# Mutating a nanobody against a DUF1987 domain-containing protein

The target was a DUF1987 domain-containing protein from a Bacteroidota bacterium, possibly one domain of it: MNPLSIKGTEDMPEVIMDKENGIFKVSGNSFSDDPISTFKPIFDWVDEYIKAPNSETVLEIKMNYMNTASSKQITELLMRFKKAEAASNVLVKWHYDKMDDDMKFDGETLKAVVQMNFDLLEY

The starting binder was a nanobody (VHH): QVQLVESGGALVQPGGSLRLSCAASGFAVSLYTMRWYRQAPGKEREWVAGMTADRDVISYEDSVKGRFTISRDDARNTVYLQMNSLKPEDTAVYYCNVNIGRQYWGQGTQVTVSS

Folding the sequences together gives this model.
Amino acid sequence: MNPLSIKGTEDMPEVIMDKENGIFKVSGNSFSDDPISTFKPIFDWVDEYIKAPNSETVLEIKMNYMNTASSKQITELLMRFKKAEAASNVLVKWHYDKMDDDMKFDGETLKAVVQMNFDLLEY
Amino acid sequence: QVQLVESGGALVQPGGSLRLSCAASGFAVSLYTMRWYRQAPGKEREWVAGMTADRDVISYEDSVKGRFTISRDDARNTVYLQMNSLKPEDTAVYYCNVNIGRQYWGQGTQVTVSS
């Protein structure tokens, strides 16, 4: 399965999805007016991955900022990764800056909603 | 209080069949991904089969594909593992598993396949 690599910009997140090396990361900023188009290639990659996932799947989320539409897409991404639980031990690592109360709150809310193994990690 | 109780393990001859049951309490099996694992003597616990809550993903370890079937009875709150064409290498303690914020395991049920 070919890795997915999306270079981040000030408006678009960096994404690394690499099955062979066990790397699943989304980071940076998401201000896109069209986050559905931004996230579609990521969702397509994950939908293929969950058919034959690694035995361990650690998804790392480290956002500096995201608008409300992007938050909905991150939630959808997590729900898609959750489907890998049929064959994989899935863990979400949500990284937030200790000075970013909003990102901490978003992580806590999402942890309660998705019902996945979910670590909140301050940096 | 989450509990999982496996049953149905037995001694069978190669080529035989068994159905394992996992009776769940403290949660609805229809709302969570349910998994079967097994552990042979001196080996690590390994994944065997899993089913998502909405049943859109049902997966099996390669060595059991076509022989084992995971299923679920929501009214009885019970998960099953139908095991056909059993082989000596299927000998293990079988465990039911769910993740509800943390991993929960049953006590296991022993399956022995011996000629």
């Amino acid at each position: 399965m070919n890795p997915l690599s999306i270079k981040g910009t000030e408006d678009m997140p960096e994404v690394i999805m690499d099955k062979e090396n066990g790397i699943f990361k989304v980071s940076g900023n998401s201000f896109s007016d069209d986050p559905i188009s931004t996230f579609k290639p990521i969702f397509d990659w994950v939908d293929e991955y969950i058919k034959a996932p690694n035995s361990e799947t650690v998804l790392e989320i480290k956002m500096n900022y995201m608008n409300t539409a992007s938050s909905k897409q991150i939630t959808e991404l997590l729900m898609r990764f959750k489907k890998a639980e049929a064959a994989s031990n899935v863990l979400v690592k949500w990284h937030y800056d200790k000075m970013d109360d909003d990102m901490k709150f978003d992580g806590e809310t999402l942890k309660a909603v998705v019902q996945m193994n979910f670590d909140l990690l301050e940096y | 209080q989450v509990q999982l109780v496996e049953s149905g393990g037995a001694l069978v001859q190669p080529g035989g069949s068994l159905r394992l049951s996992c009776a769940a309490s403290g949660f609805a099996v229809s709302l969570y991904t349910m998994r079967w694992y097994r552990q042979a003597p001196g080996k690590e616990r390994e994944w065997v089969a899993g089913m998502t809550a909405d049943r859109d993903v049902i997966s099996y370890e390669d060595s059991v594909k076509g022989r084992f079937t995971i299923s679920r009875d929501d009214a009885r709150n019970t998960v099953y593992l139908q095991m056909n064409s059993l082989k000596p290498e299927d000998t293990a303690v079988y465990y039911c598993n769910v993740n509800i914020g943390r991993q929960y395991w049953g006590q296991g049920t022993q399956v022995t396949v011996s000629s």

Residues are numbered sequentially along each chain, not by an antibody scheme. None of these binders was made or assayed; all structures and binding effects are predictions.

The site centred on target residues K83 to N89, where a helix ran through a short loop into a strand. The binder's CDR1 met target E85, A86, S88 and N89, its framework residue W47 lay against target A86 and A87, and CDR2 covered target K83. To one side, CDR3 reached target loop residue N117.

Each mutant was built from the best design so far, called the reference, and compared with it.

## S59D

Binder S59, in CDR2, only grazed target A86 and A87. With aspartate there, computed binding went down sharply. No reliable pose emerged, but a plausible reason is that alanines offer nothing to compensate a charge partly shielded from water.

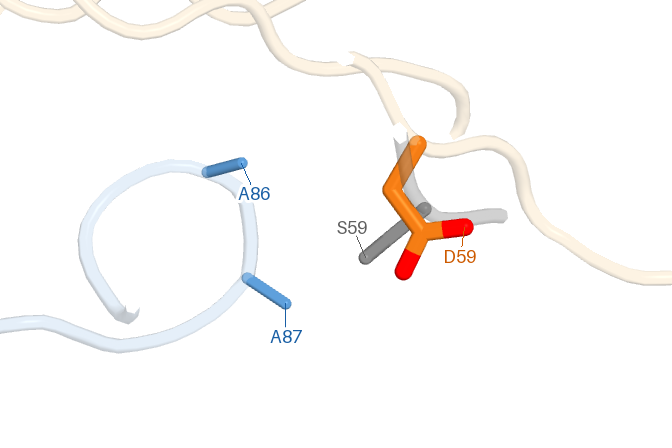
S59D beside target A86 and A87, with the old side chain gray, the new one orange and target residues blue. Each close-up shows one of several predicted models, with close polar atoms joined by dashes; some don't hold up in repeat predictions, and the text doesn't count them.

## T33Y

Tyrosine replaced binder T33, a CDR1 residue resting against target E85. Computed binding fell steeply, and the complex could not be modelled with confidence. The aromatic ring may have been too large for a position so near the helix.

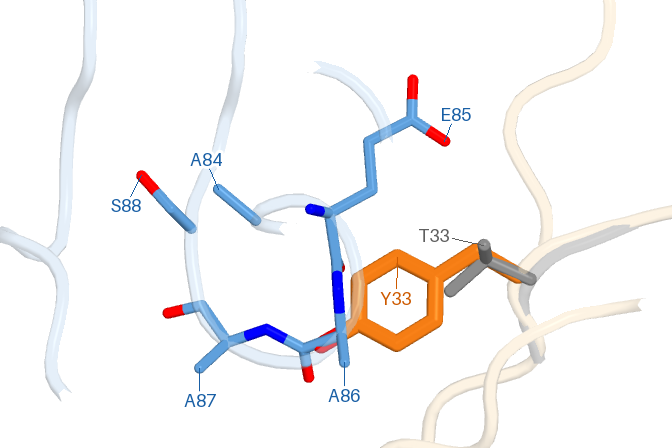
T33Y laid onto the reference pose, with target A84 to S88.

## N99V

In CDR3, binder N99, which hydrogen-bonded to target N117, became valine. Computed binding went up by a large margin, and this mutant became the reference.

V99 gave up that hydrogen bond and packed against target E85. Elsewhere, binder D54 gained a salt bridge with target K83, and binder G101 formed a backbone-to-backbone hydrogen bond with target Q115. A compact nonpolar side chain probably let the surrounding loops settle better.

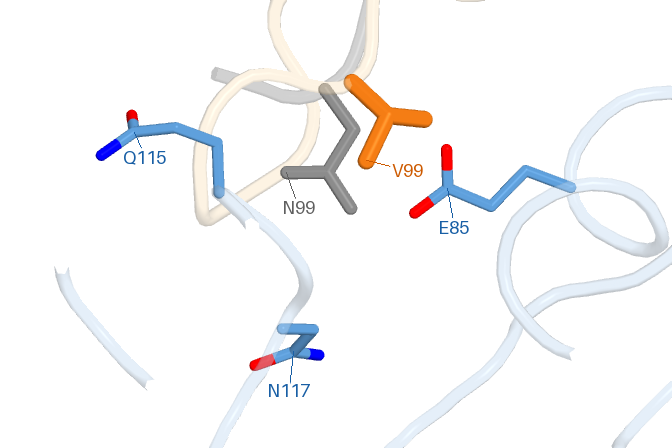
N99V with target E85, Q115 and N117.

## D56W

Binder D56, in CDR2, lay against target K83 and formed a salt bridge with it. Changing it to tryptophan sent computed binding far down. W56 still touched that lysine, and binder Y32 gained contact with target Q115, but the salt bridge was gone. Packing apparently could not substitute for the charge pair.

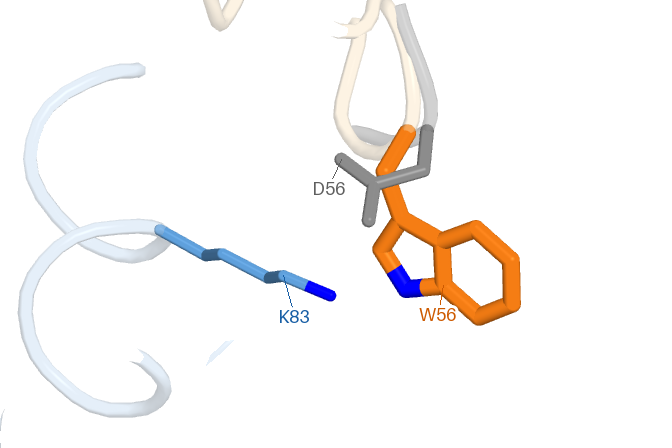
D56W with target K83.

## G50M

Methionine added a long side chain at binder G50, a CDR2 residue just within reach of target A86. The result was a large drop in computed binding, with no dependable pose. Glycine's faint contact may have marked a tight approach with no room to fill.

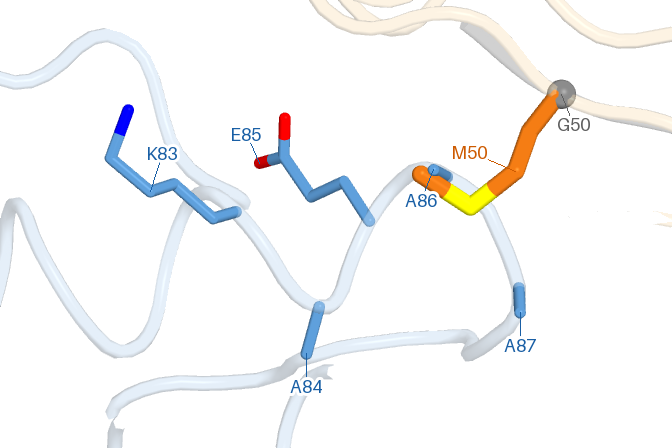
G50M superimposed on the reference pose, with target K83 to A87.

## T33N

Binder T33, which in the reference hydrogen-bonded to target E85 and packed against E85 and A86, was changed to asparagine. Computed binding went up, making this the new reference.

N33 kept the hydrogen bond and packing with target E85 and added a hydrogen bond to the backbone of target K82. It no longer packed against target A86, nor did binder D56 against target K83. An amide can both donate and accept hydrogen bonds, and the added bond likely outweighed those losses.

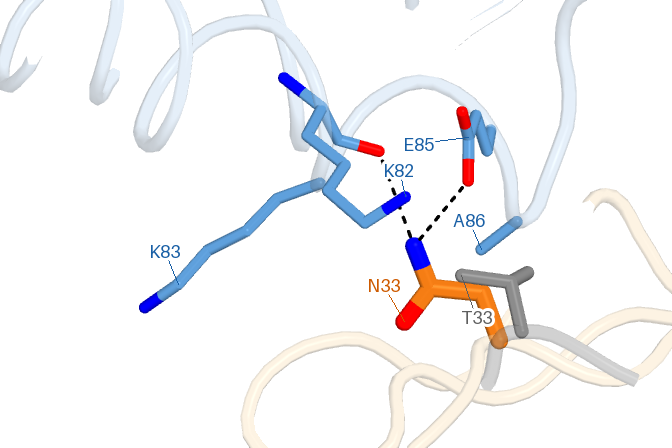
T33N with target K82, K83, E85 and A86.

## G101T

Threonine took the place of binder G101, the CDR3 residue whose backbone bonded to that of target Q115. Computed binding went down. T101 lost the bond and only brushed target Q115, M116 and N117, although binder V57 gained packing against target A86. Threonine branches at its β-carbon, which may have disfavored the backbone shape needed for pairing.

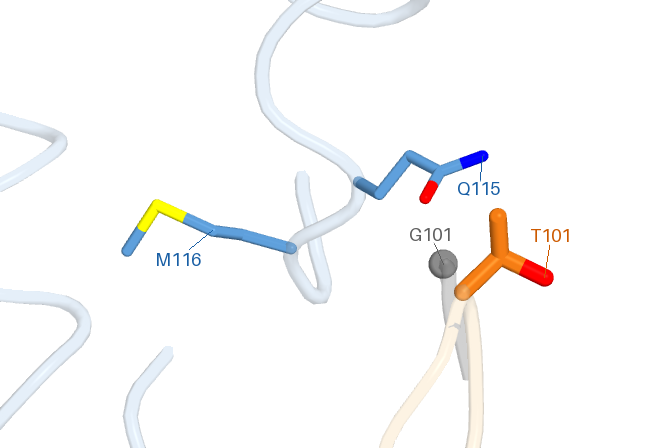
G101T with target Q115 and M116.

## D56E

Glutamate lengthened binder D56, a salt-bridge partner of target K83, by one carbon. Computed binding stayed about level, and the reference kept aspartate. E56 made the same salt bridge, suggesting, together with D56W, that charge mattered more here than exact reach.

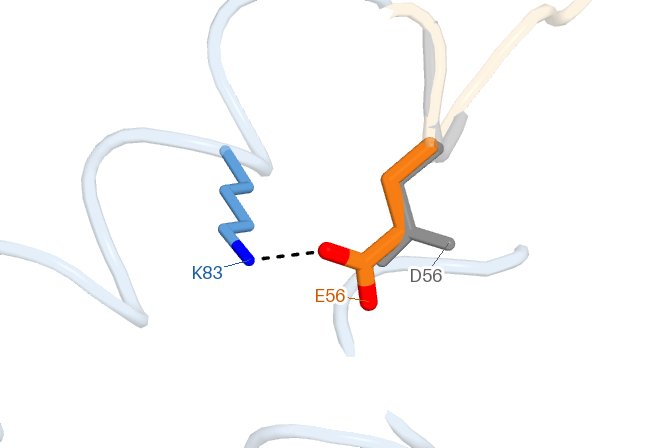
D56E with target K83.

## R35H

Binder R35, in CDR1, hydrogen-bonded to target N89 and the backbone of target E85 and S88, while lying against A86. Histidine in its place brought computed binding down heavily. No pose was trustworthy, but a shorter, mostly neutral ring seems unlikely to span arginine's network.

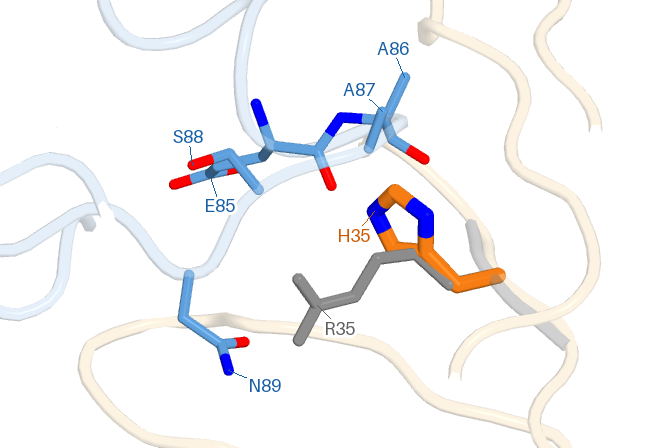
R35H placed on the reference pose, with target E85 to N89.

## G50D

Binder G50, in marginal contact with target A86, was next changed to aspartate. Computed binding dropped far below the reference, and the binder's placement was uncertain. Aspartate is smaller than methionine, but could have combined crowding with the cost of burying a charge.

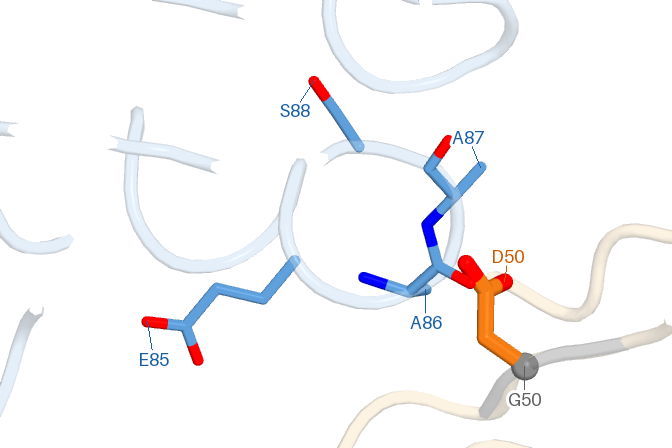
G50D laid onto the reference pose, with target E85 to S88.

## N33R

Arginine replaced binder N33, which linked target E85 and the backbone of target K82. A steep fall in computed binding followed, without a reliable pose. As with tyrosine, size was the likely obstacle, even though the target's E85 offered an opposite charge nearby.

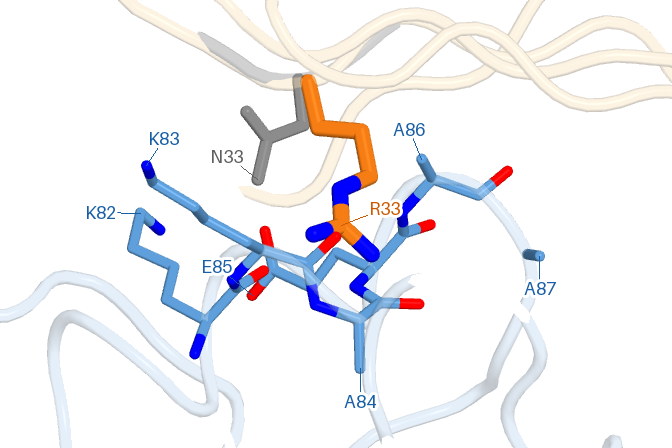
N33R overlaid on the reference pose, with target K82 to A87.

## G101I

Binder G101, paired through its backbone with target Q115, became isoleucine. Computed binding went down a long way. I101 lost the pairing and merely skimmed target M116 and N117, while binder Y32 gained a hydrogen bond to target Q115. Isoleucine shares threonine's β-branch and may have constrained the loop similarly.

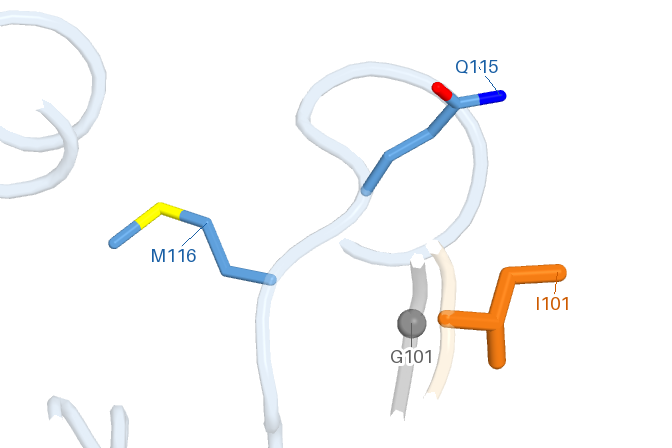
G101I with target Q115 and M116.

## T52E

In CDR2, binder T52 packed against target K83. Glutamate at this position lowered computed binding greatly and left no convincing pose, so no contacts explain the result. Possibly it fitted poorly, or brought too much negative charge near binder D54 and D56.

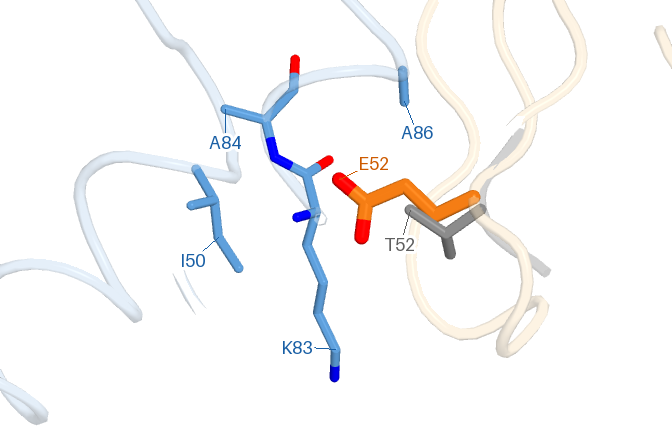
T52E set onto the reference pose, with target I50, K83, A84 and A86.

## V99Y

Binder V99, which rested against target E85, was exchanged for tyrosine. Computed binding went down sharply.

Y99 packed against target Q115, M116 and N117 and hydrogen-bonded to the backbone of M116 and N117. However, the hydrogen bonds from binder G101 to target Q115 and from binder Q103 to target N89 disappeared. The ring seems to have made its own contacts at the expense of more useful ones nearby.

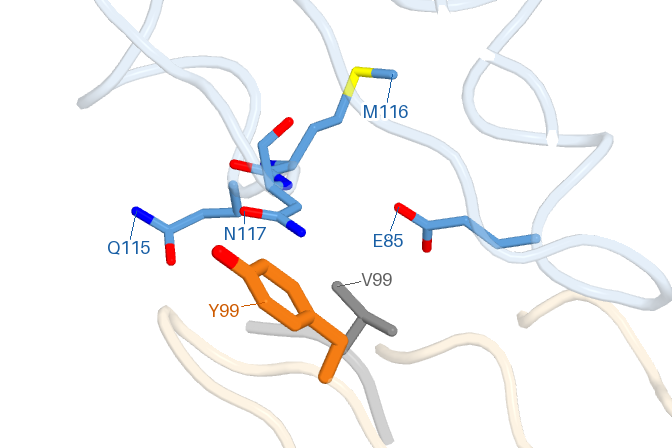
V99Y with target E85, Q115, M116 and N117.

## G50V

Valine put a small nonpolar group at binder G50, which had scarcely reached target A86. Computed binding fell heavily, with no well-defined pose. Long, charged and branched replacements had now all fared alike, suggesting a need for glycine's minimal size or its backbone freedom.

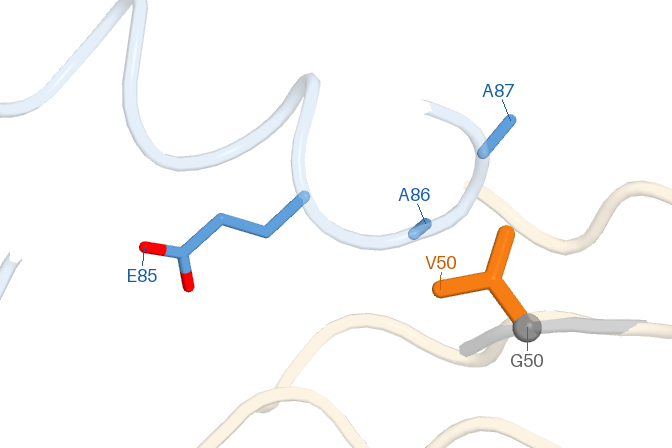
G50V superimposed on the reference pose, with target E85, A86 and A87.

## R35T

Binder R35, with its hydrogen bonds to target E85, S88 and N89, was shortened to threonine. The loss in computed binding was large, and the binder could not be placed reliably. Like histidine, threonine can hydrogen-bond but presumably lacked the reach to join these partners.

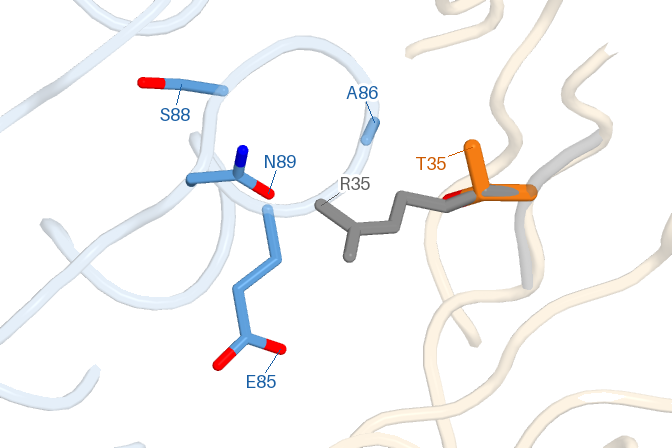
R35T placed on the reference pose, with target E85, A86, S88 and N89.

## G101W

Tryptophan replaced binder G101, the backbone partner of target Q115. Computed binding went up, and the mutant became the reference.

W101 kept that backbone pairing and added another with target N117. It also packed against target K111, A112 and Q115 and hydrogen-bonded to the backbone of K111. Binder Y32 gained both packing and a hydrogen bond with target Q115. Unlike threonine and isoleucine, tryptophan has no β-branch, which may have let the backbone stay paired while the ring covered more surface.

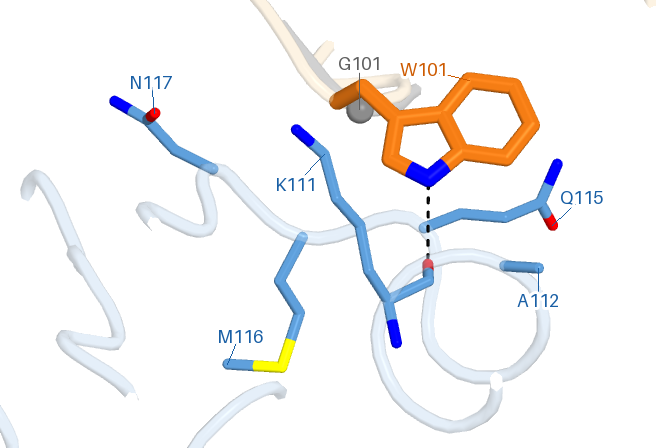
G101W with target K111, A112, Q115, M116 and N117.

## The design with T33N, N99V and G101W

The best design carried T33N, N99V and G101W: QVQLVESGGALVQPGGSLRLSCAASGFAVSLYNMRWYRQAPGKEREWVAGMTADRDVISYEDSVKGRFTISRDDARNTVYLQMNSLKPEDTAVYYCNVVIWRQYWGQGTQVTVSS

Its computed binding was far above that of the starting nanobody, and its interface was predicted with confidence.

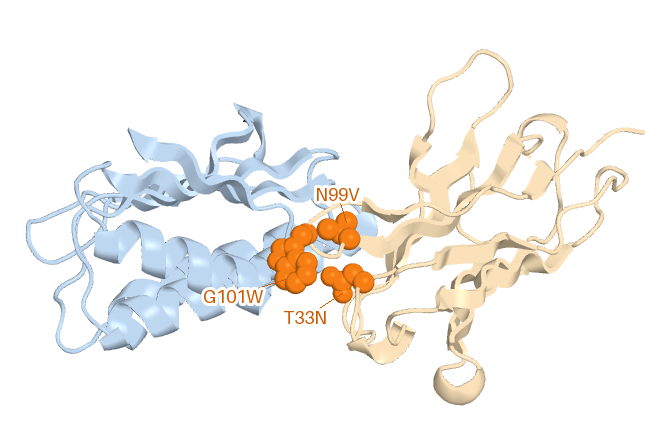
The whole final complex, with the target pale blue, the binder pale orange and the mutated side chains as orange spheres.

## What the predictions favored

Around the end of the target helix, the predictions favored a close, polar fit: a short amide at binder position 33 for target K82 and E85, arginine at 35 for target E85, S88 and N89, and glycine at 50 opposite target A86. Target K83 was best served by an acid at binder position 56, either aspartate or glutamate, alongside binder T52 and D54.

In CDR3, they favored compact, nonpolar valine at 99 and tryptophan at 101, with its backbone paired to target Q115 and N117. Binder Y32, Y37, W47, D54, V57 and Q103 also made contacts in the final model, but were never mutated, so their preferences remained unknown.

The changes to avoid, by these predictions, were bulky residues at binder positions 33 and 99, shorter ones at 35, a side chain at 50, acids at 52 and 59, an aromatic in place of the acid at 56, and β-branched residues at 101.